# Fitting an antibody to a DUF1488 protein

A tryptophan, the only one in the target, lay on a strand of the binding site, in a surface it shared with phenylalanines and acidic side chains. The target was a DUF1488 domain-containing protein from Hyphomicrobiales, and the binder was an antibody Fv.

Target: MSLNFPNQSRSYNASHDCVCFWGHESQFEVAFQIGSDALKRLNSTVPDDEEALLRVFDGNRVQIQKVAARAHAQKPDGFHRLSATDFG

Starting antibody: VH: EVQLVQSGAEVKKPGSSVKVSCKASGGNIRYFQISWVRQAPGQGLEWMGGIFLSRDFINYAQKFQGRVTITADESTSTAYMELSSLRSEDTAVYYCARSDARIFFMLDSWGQGTLVTVSS VL: NFMLTQPHSVSESPGKTVTISCTRSSGNIGDHFVYWYQQRPGSAPTTVIYRNDKRPSGVPDRFSGSIDSSSNSASLTISGLKTEDEADYYCQSFDISTFSHVFGGGTKLTVL

A model of the two together, with the target as the first chain:
């Protein structure tokens, strides 16, 4: 069973400086945070504001989801934070 | 099966602090999230915050930011919630609860609750 | 960020059916999971429904859950009511935007 992202819901979280999203794999529910450092790795000129970070997320969703699935496969539990080092 | 056992009831004066413990057995507290949820008399459940040690993650509800501190000690498998600057409206039963290992958004194991009474 | 709204109380006779609603204030309820907890007086909550409509082991099949996207609400239905079902019931969802658990206000079920 592979990790699925059944919808496009995502949200900016200022206190953790990230974009939050979620997926599931059969019986698992998995929460993800992608840090602004990782979003800046994907677009090095992105401003530190909610709208800009969400645009980078939306434009790189396929790559972000692929990295999220890899992180979950390495340690399958309910929460992962993705950082710049996960985008290689 | 993970079981959560909390410290006993406390009576506190306004302006003081309380620290409630939550000991987990049947699992390693490092590998699951512990949340704190309170319930004032006759009122509903209110999430206060949580800790997930293996993810180096602590989160607080905005209402409690600045007054609540959540910690955990892996060696004793115990989580703690400390609430400072207590007021009478902080009188409540305080629960710890675990996020399920597979169904993360579900709180699947609850402690017995700790009554904290704040009165002069 | 959202709120979950439940009726304050419901009552029904033994053997009958009751439905408790849980309405989401913003966002599409169909994009999220809803969880239901039973809390008997003096006791900690226990899960009766998870992921909208699934029962944990040991929960009777007379407990069921559903989602209605048109009213942006979830429902807990208890058929064949028994006096032991008298309790408070809470719906809950996870708020991904604040990374936190959001509870409904709770519904007191009285079985007369």
């Amino acid at each position: 069973m592979s990790l699925n992202f059944p919808n496009q819901s995502r949200s900016y979280n200022a206190s953790h400086d990230c974009v939050c999203f979620w997926g599931h794999e059969s019986q698992f529910e998995v929460a993800f945070q992608i840090g602004s450092d990782a979003l800046k790795r994907l677009n090095s000129t992105v401003p530190d504001d909610e709208e800009a970070l969400l645009r980078v997320f939306d434009g790189n969703r396929v790559q972000i989801q692929k990295v999220a699935a890899r992180a979950h496969a390495q340690k399958p539990d309910g929460f992962h934070r993705l950082s710049a080092t996960d985008f290689g | 099966e993970v079981q959560l056992v909390q410290s006993g009831a406390e009576v506190k004066k306004p302006g003081s602090s309380v620290k409630v413990s939550c000991k987990a057995s049947g699992g390693n507290i490092r590998y699951f999230q512990i949340s704190w949820v309170r319930q004032a008399p006759g009122q509903g459940l209110e999430w206060m915050g949580g800790i997930f040690l293996s993810r180096d993650f602590i989160n607080y509800a905005q209402k409690f930011q600045g007054r609540v501190t959540i910690t955990a000690d892996e060696s004793t498998s115990t989580a703690y919630m400390e609430l400072s600057s207590l007021r009478s409206e902080d009188t409540a039963v305080y629960y710890c609860a675990r996020s399920d290992a597979r169904i993360f958004f579900m709180l699947d194991s609850w402690g017995q609750g700790t009554l904290v009474t704040v009165s002069s | 960020n959202f709120m979950l709204t439940q009726p304050h109380s419901v009552s029904e006779s033994p053997g009958k059916t009751v439905t408790i609603s849980c309405t989401r204030s913003s966002g599409n309820i169909g994009d999220h999971f809803v969880y239901w907890y039973q809390q008997r007086p003096g006791s900690a909550p226990t899960t009766v429904i998870y992921r909208n409509d699934k029962r944990p082991s040991g929960v009777p099949d007379r407990f069921s859950g559903s989602i209605d996207s048109s009213s942006n609400s979830a429902s807990l239905t208890i058929s064949g009511l028994k006096t032991e079902d008298e309790a408070d019931y809470y719906c809950q969802s996870f708020d991904i935007s604040t990374f936190s658990h959001v509870f409904g206000g709770g519904t007191k079920l009285t079985v007369l």

Every structure here was modeled, and every verdict on binding was a prediction from those models, not a measurement. Numbering ran sequentially along each chain. Antibody residues are labeled heavy or light, and unlabeled residues are the target's. Each design was built from the best so far, called the reference, and compared with it.

## Design 1: light H32Q

Light H32, in CDR-L1, had no steady contact with the target. With glutamine there, the antibody was expected to be a stronger binder and became the reference. The glutamine lay against W22 and hydrogen-bonded to it, probably putting an idle position to work.

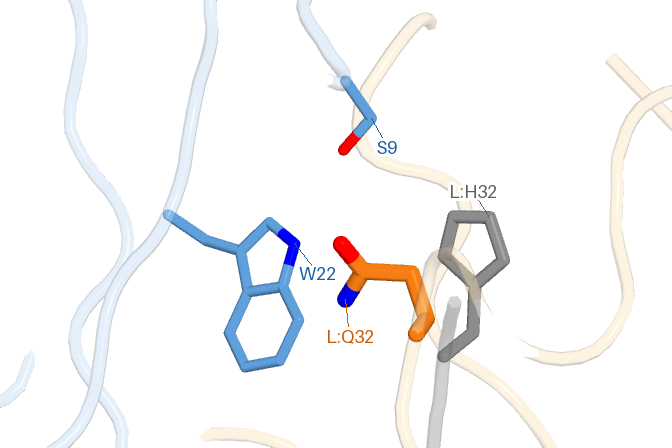
Light H32Q is shown with the old side chain gray, the new one orange, and target S9 and W22 blue. These views use one predicted model apiece and draw its polar contacts as dashes; a bond that most other predictions lack is treated as absent in the text.

## Design 2: heavy F104L

Heavy F104, in CDR-H3, rested on A31, G78 and F79. Leucine was expected to give a weaker binder and was dropped. It reached G78 and F79 but lost A31, suggesting that the broad ring covered this surface better.

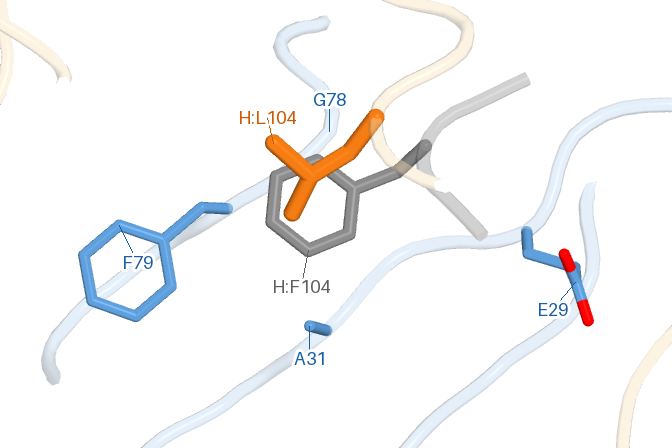
Heavy F104L appears with target E29, A31, G78 and F79.

## Design 3: heavy S54D and F104L

The same leucine was paired with a mutation of heavy S54, a CDR-H2 residue that grazed D77. The prediction was a weaker binder, so the reference stood. The aspartate formed a salt bridge with K75 but sat near the negative D77, which may have offset that attraction. Leucine again missed A31.

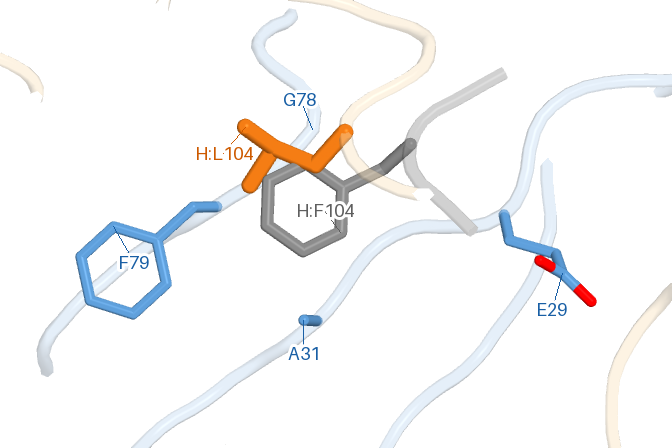
Heavy F104L is drawn beside target E29, A31, G78 and F79.

## Design 4: heavy R55K

Heavy R55, in CDR-H2, formed a salt bridge with D77, leaned on F79, and hydrogen-bonded to H80 and the F79 backbone, all close to the positive K75. The lysine version was expected to be a stronger binder and became the reference. It gave up H80 but kept the salt bridge and both F79 interactions. Its charge no longer crowded K75, so reduced repulsion was a plausible reason.

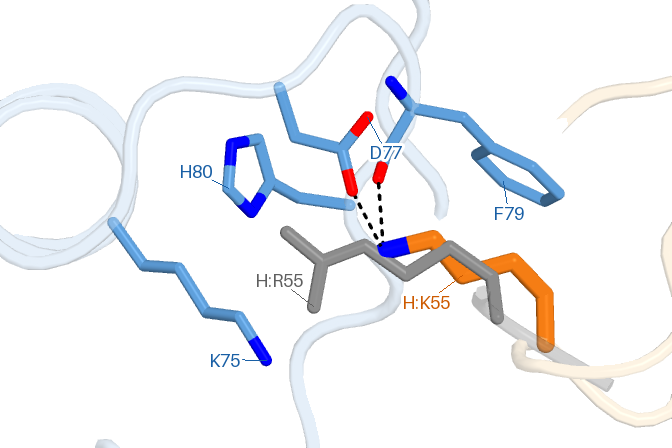
Heavy R55K is shown among target K75, D77, F79 and H80.

## Design 5: heavy F104L

Heavy F104 still touched A31, G78 and F79, and now also shared a backbone hydrogen bond with E29. Once more leucine was expected to make a weaker binder and was set aside. Both A31 and the E29 bond were lost, hinting that the ring helped seat the loop.

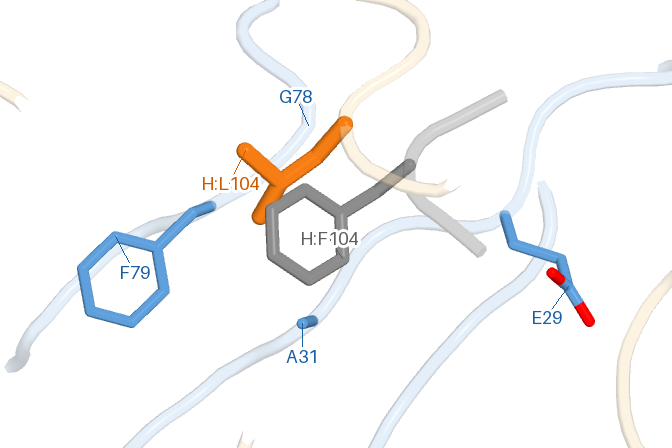
Target E29, A31, G78 and F79 accompany heavy F104L.

## Design 6: heavy D100P

Heavy D100, in CDR-H3, made no lasting target contact. A weaker binder was predicted with proline, and the reference stayed. Proline made no steady contact either, while others shifted around the interface. It may have reshaped the loop, but the contacts offered no clear explanation.

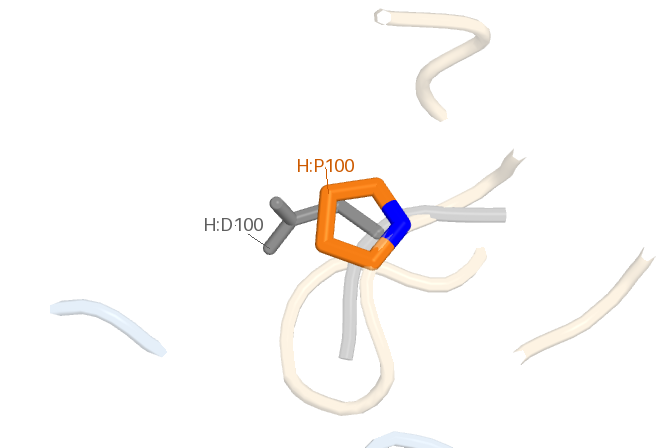
Heavy D100P is shown with no target residue close enough to draw.

## Design 7: heavy I103E and light I96V

Heavy I103, in CDR-H3, lay against F28 and E29, while light I96, in CDR-L3, covered C20 and F21. This design was expected to be a far stronger binder, and both mutations were carried forward.

Valine kept C20 and F21 and added W22, whereas glutamate only brushed F28. Nearby, heavy A101 and R102 gained hydrogen bonds to the backbones of G78 and P76, respectively. A snugger valine or a resettled CDR-H3 could have helped, but neither mutation was tested alone.

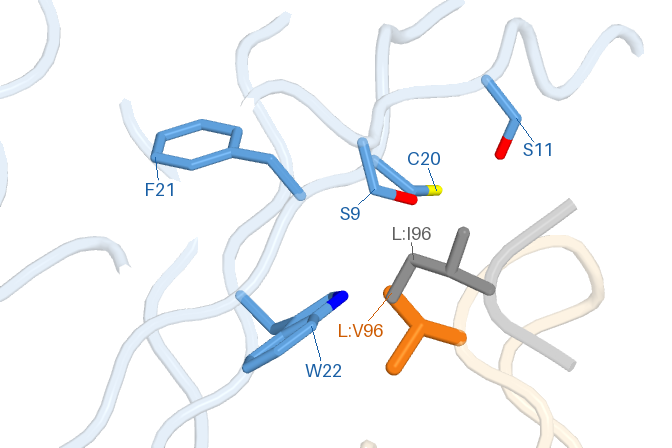
Light I96V appears with target S9, S11, C20, F21 and W22.

## Design 8: heavy Q33A and D100P, light F33Y

Heavy Q33, in CDR-H1, and heavy D100 had no steady target contacts. Light F33, in CDR-L1, touched Q27, F28 and E29, with a backbone hydrogen bond to E29. Together the mutations were expected to yield a stronger binder, which became the reference.

Tyrosine let go of F28 but added a hydrogen bond to the Q27 backbone, and light Q32 regained its packing against W22. Neither new heavy residue engaged the target. The added bond was a possible cause, though not an isolated one, and proline, unfavorable alone earlier, may simply have come along.

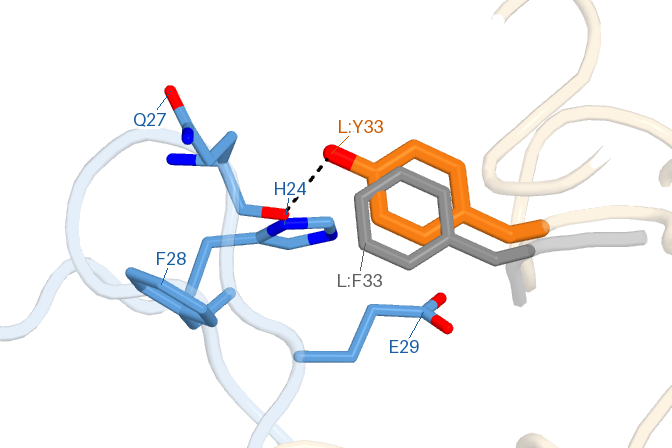
Light F33Y is drawn with target H24, Q27, F28 and E29.

## Design 9: light Q32E

Light Q32 now nestled against W22 and E29. With glutamate, the design was expected to be a weaker binder, so glutamine stayed. Both contacts faded. Because the two side chains were similar in shape, repulsion from E29 was the likely cause.

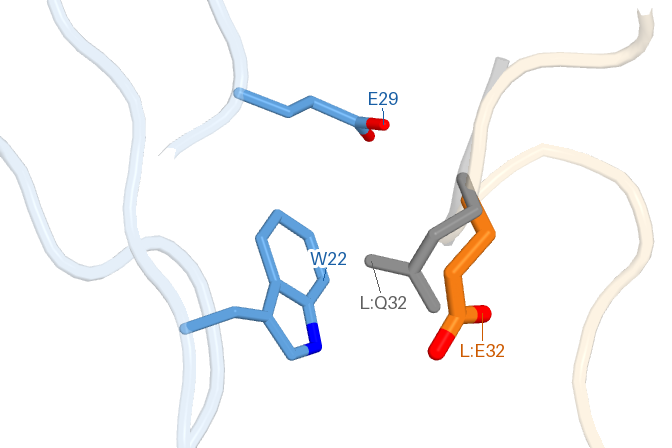
Light Q32E is shown beside target W22 and E29.

## Design 10: heavy F57E and N59T, light S97I

In CDR-H2, heavy F57 lay across H16 and F79, and heavy N59 hydrogen-bonded to H16. Light S97, in CDR-L3, made a backbone hydrogen bond to N13. The combination was expected to be a far weaker binder and was discarded.

All these partners remained, with glutamate now hydrogen-bonding to H16 and isoleucine adding S11. Elsewhere, however, the light chain lost some packing on C20, F21 and W22. That loosening, or placing a charge against F79, may have been costly.

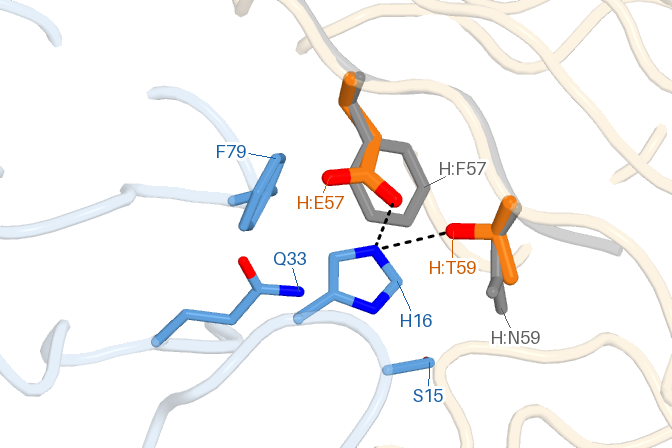
Heavy F57E and N59T appear with target S15, H16, Q33 and F79.

## Design 11: heavy K55V and F57Q

Heavy K55 held D77 and F79, and heavy F57 spanned H16 and F79. Replacing both was expected to produce a far weaker binder, leaving the reference unchanged. Valine touched F79 but supplied neither the salt bridge nor the hydrogen bond, and glutamine traded H16 for R81. Either loss could have mattered.

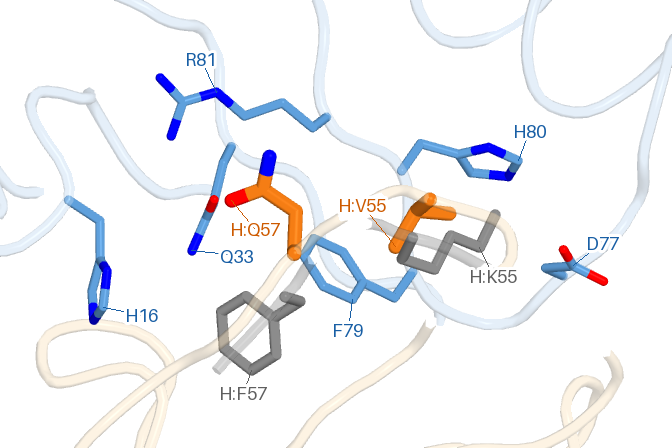
Heavy K55V and F57Q are shown with target H16, Q33, D77, F79, H80 and R81.

## Design 12: heavy F57I and R102K

Heavy F57 contacted H16 and F79, while heavy R102, in CDR-H3, only skimmed F28 and the loop from P76 to G78. A far weaker binder was predicted, and neither mutation was kept. Isoleucine retained both partners and lysine settled against F28, so the contacts did not explain the drop.

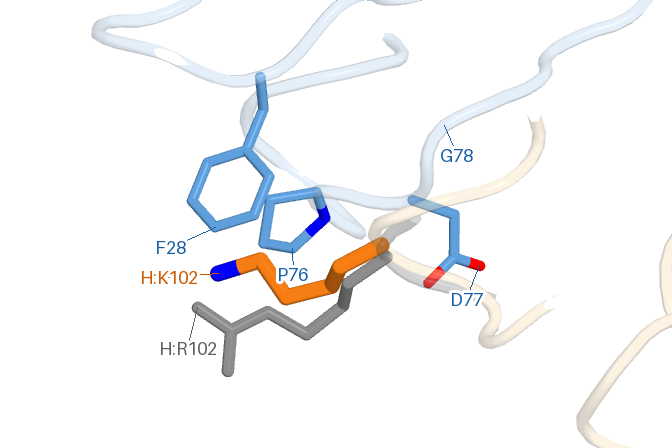
Heavy R102K is drawn with target F28, P76, D77 and G78.

## Design 13: heavy F104L, light Q32L and P56A

Heavy F104 now rested on G78 and F79, and light Q32 on W22 and E29. Light P56, in CDR-L2, had no steady contact. The design was expected to be a weaker binder and was not adopted. Both leucines kept their predecessors' partners, and alanine gained none. The missing ring or amide may have mattered, but the contacts left this open.

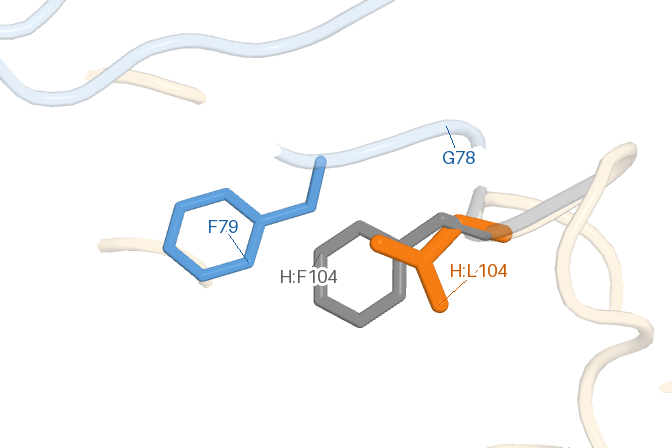
Heavy F104L appears beside target G78 and F79.

## Design 14: light Y33I

Light Y33 lay against Q27 and E29 and hydrogen-bonded with both. Isoleucine alone was expected to make a far weaker binder, so tyrosine stayed. The new residue touched F28 and E29 but made neither bond, and neighboring light Q32 lost W22 and E29. Tyrosine probably both gripped the target and positioned its neighbor.

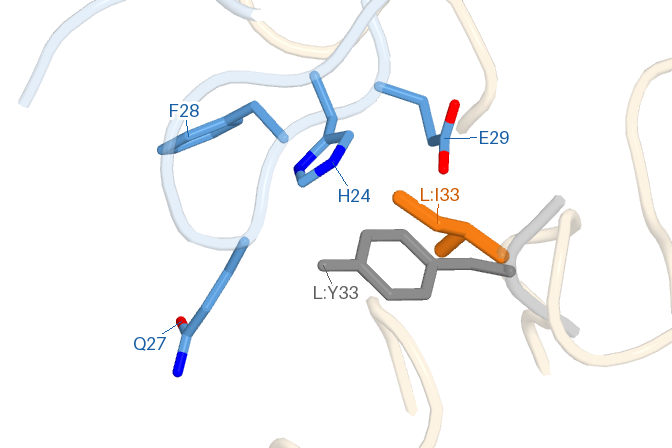
Light Y33I is shown with target H24, Q27, F28 and E29.

## Design 15: heavy K55W and E103Y, light Y33N

Heavy K55 engaged D77 and F79, heavy E103 grazed F28, and light Y33 held Q27 and E29. The prediction was a far weaker binder, and the reference stood.

Tryptophan hydrogen-bonded to D77 but lost the salt bridge and the F79 backbone bond. The new tyrosine leaned on F28, asparagine hydrogen-bonded with Q27 and E29, and heavy F104 came away from G78 and F79. Hydrogen bonds apparently could not make up for lost charge pairing and packing, though no single mutation could be blamed.

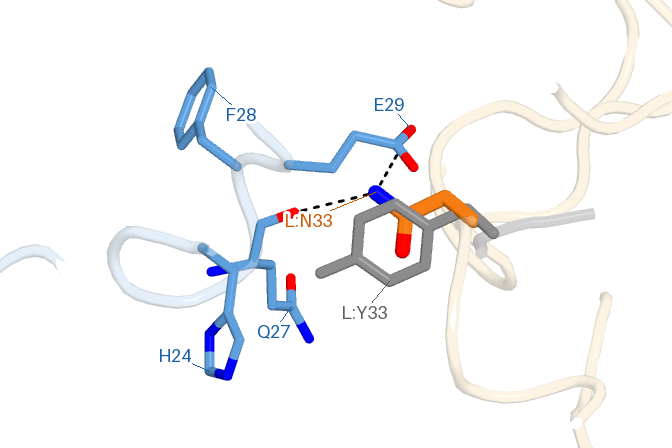
Light Y33N is drawn with target H24, Q27, F28 and E29.

## What the predictions favored

The best overall was design 8, expected to be a far stronger binder than the start, with a confidently modeled interface. It carried heavy Q33A, R55K, D100P and I103E, and light H32Q, F33Y and I96V.

Final antibody: VH: EVQLVQSGAEVKKPGSSVKVSCKASGGNIRYFAISWVRQAPGQGLEWMGGIFLSKDFINYAQKFQGRVTITADESTSTAYMELSSLRSEDTAVYYCARSPAREFFMLDSWGQGTLVTVSS VL: NFMLTQPHSVSESPGKTVTISCTRSSGNIGDQYVYWYQQRPGSAPTTVIYRNDKRPSGVPDRFSGSIDSSSNSASLTISGLKTEDEADYYCQSFDVSTFSHVFGGGTKLTVL

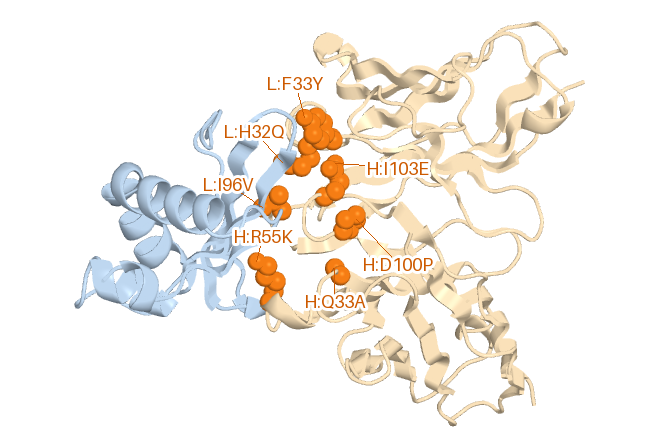
The final complex is shown with the target pale blue, the antibody pale orange, and side chains changed from the start as orange spheres.

Around W22, Q27 and E29, the predictions favored side chains able both to pack and to hydrogen-bond: neutral glutamine at light 32 and tyrosine at light 33. Hydrophobic light V96, light F99 and heavy F105 covered the strands, with the valine favored in partnership with glutamate at heavy 103.

Around D77 and F79, they favored lysine at heavy 55 for its salt bridge and an aromatic ring at heavy 104. Heavy F57, spanning H16 and F79, also seemed worth keeping, although it was only ever replaced alongside other mutations.

The clearest things to avoid were a negative charge at light 32 beside E29, and aliphatic replacements for the rings at light 33 and heavy 104.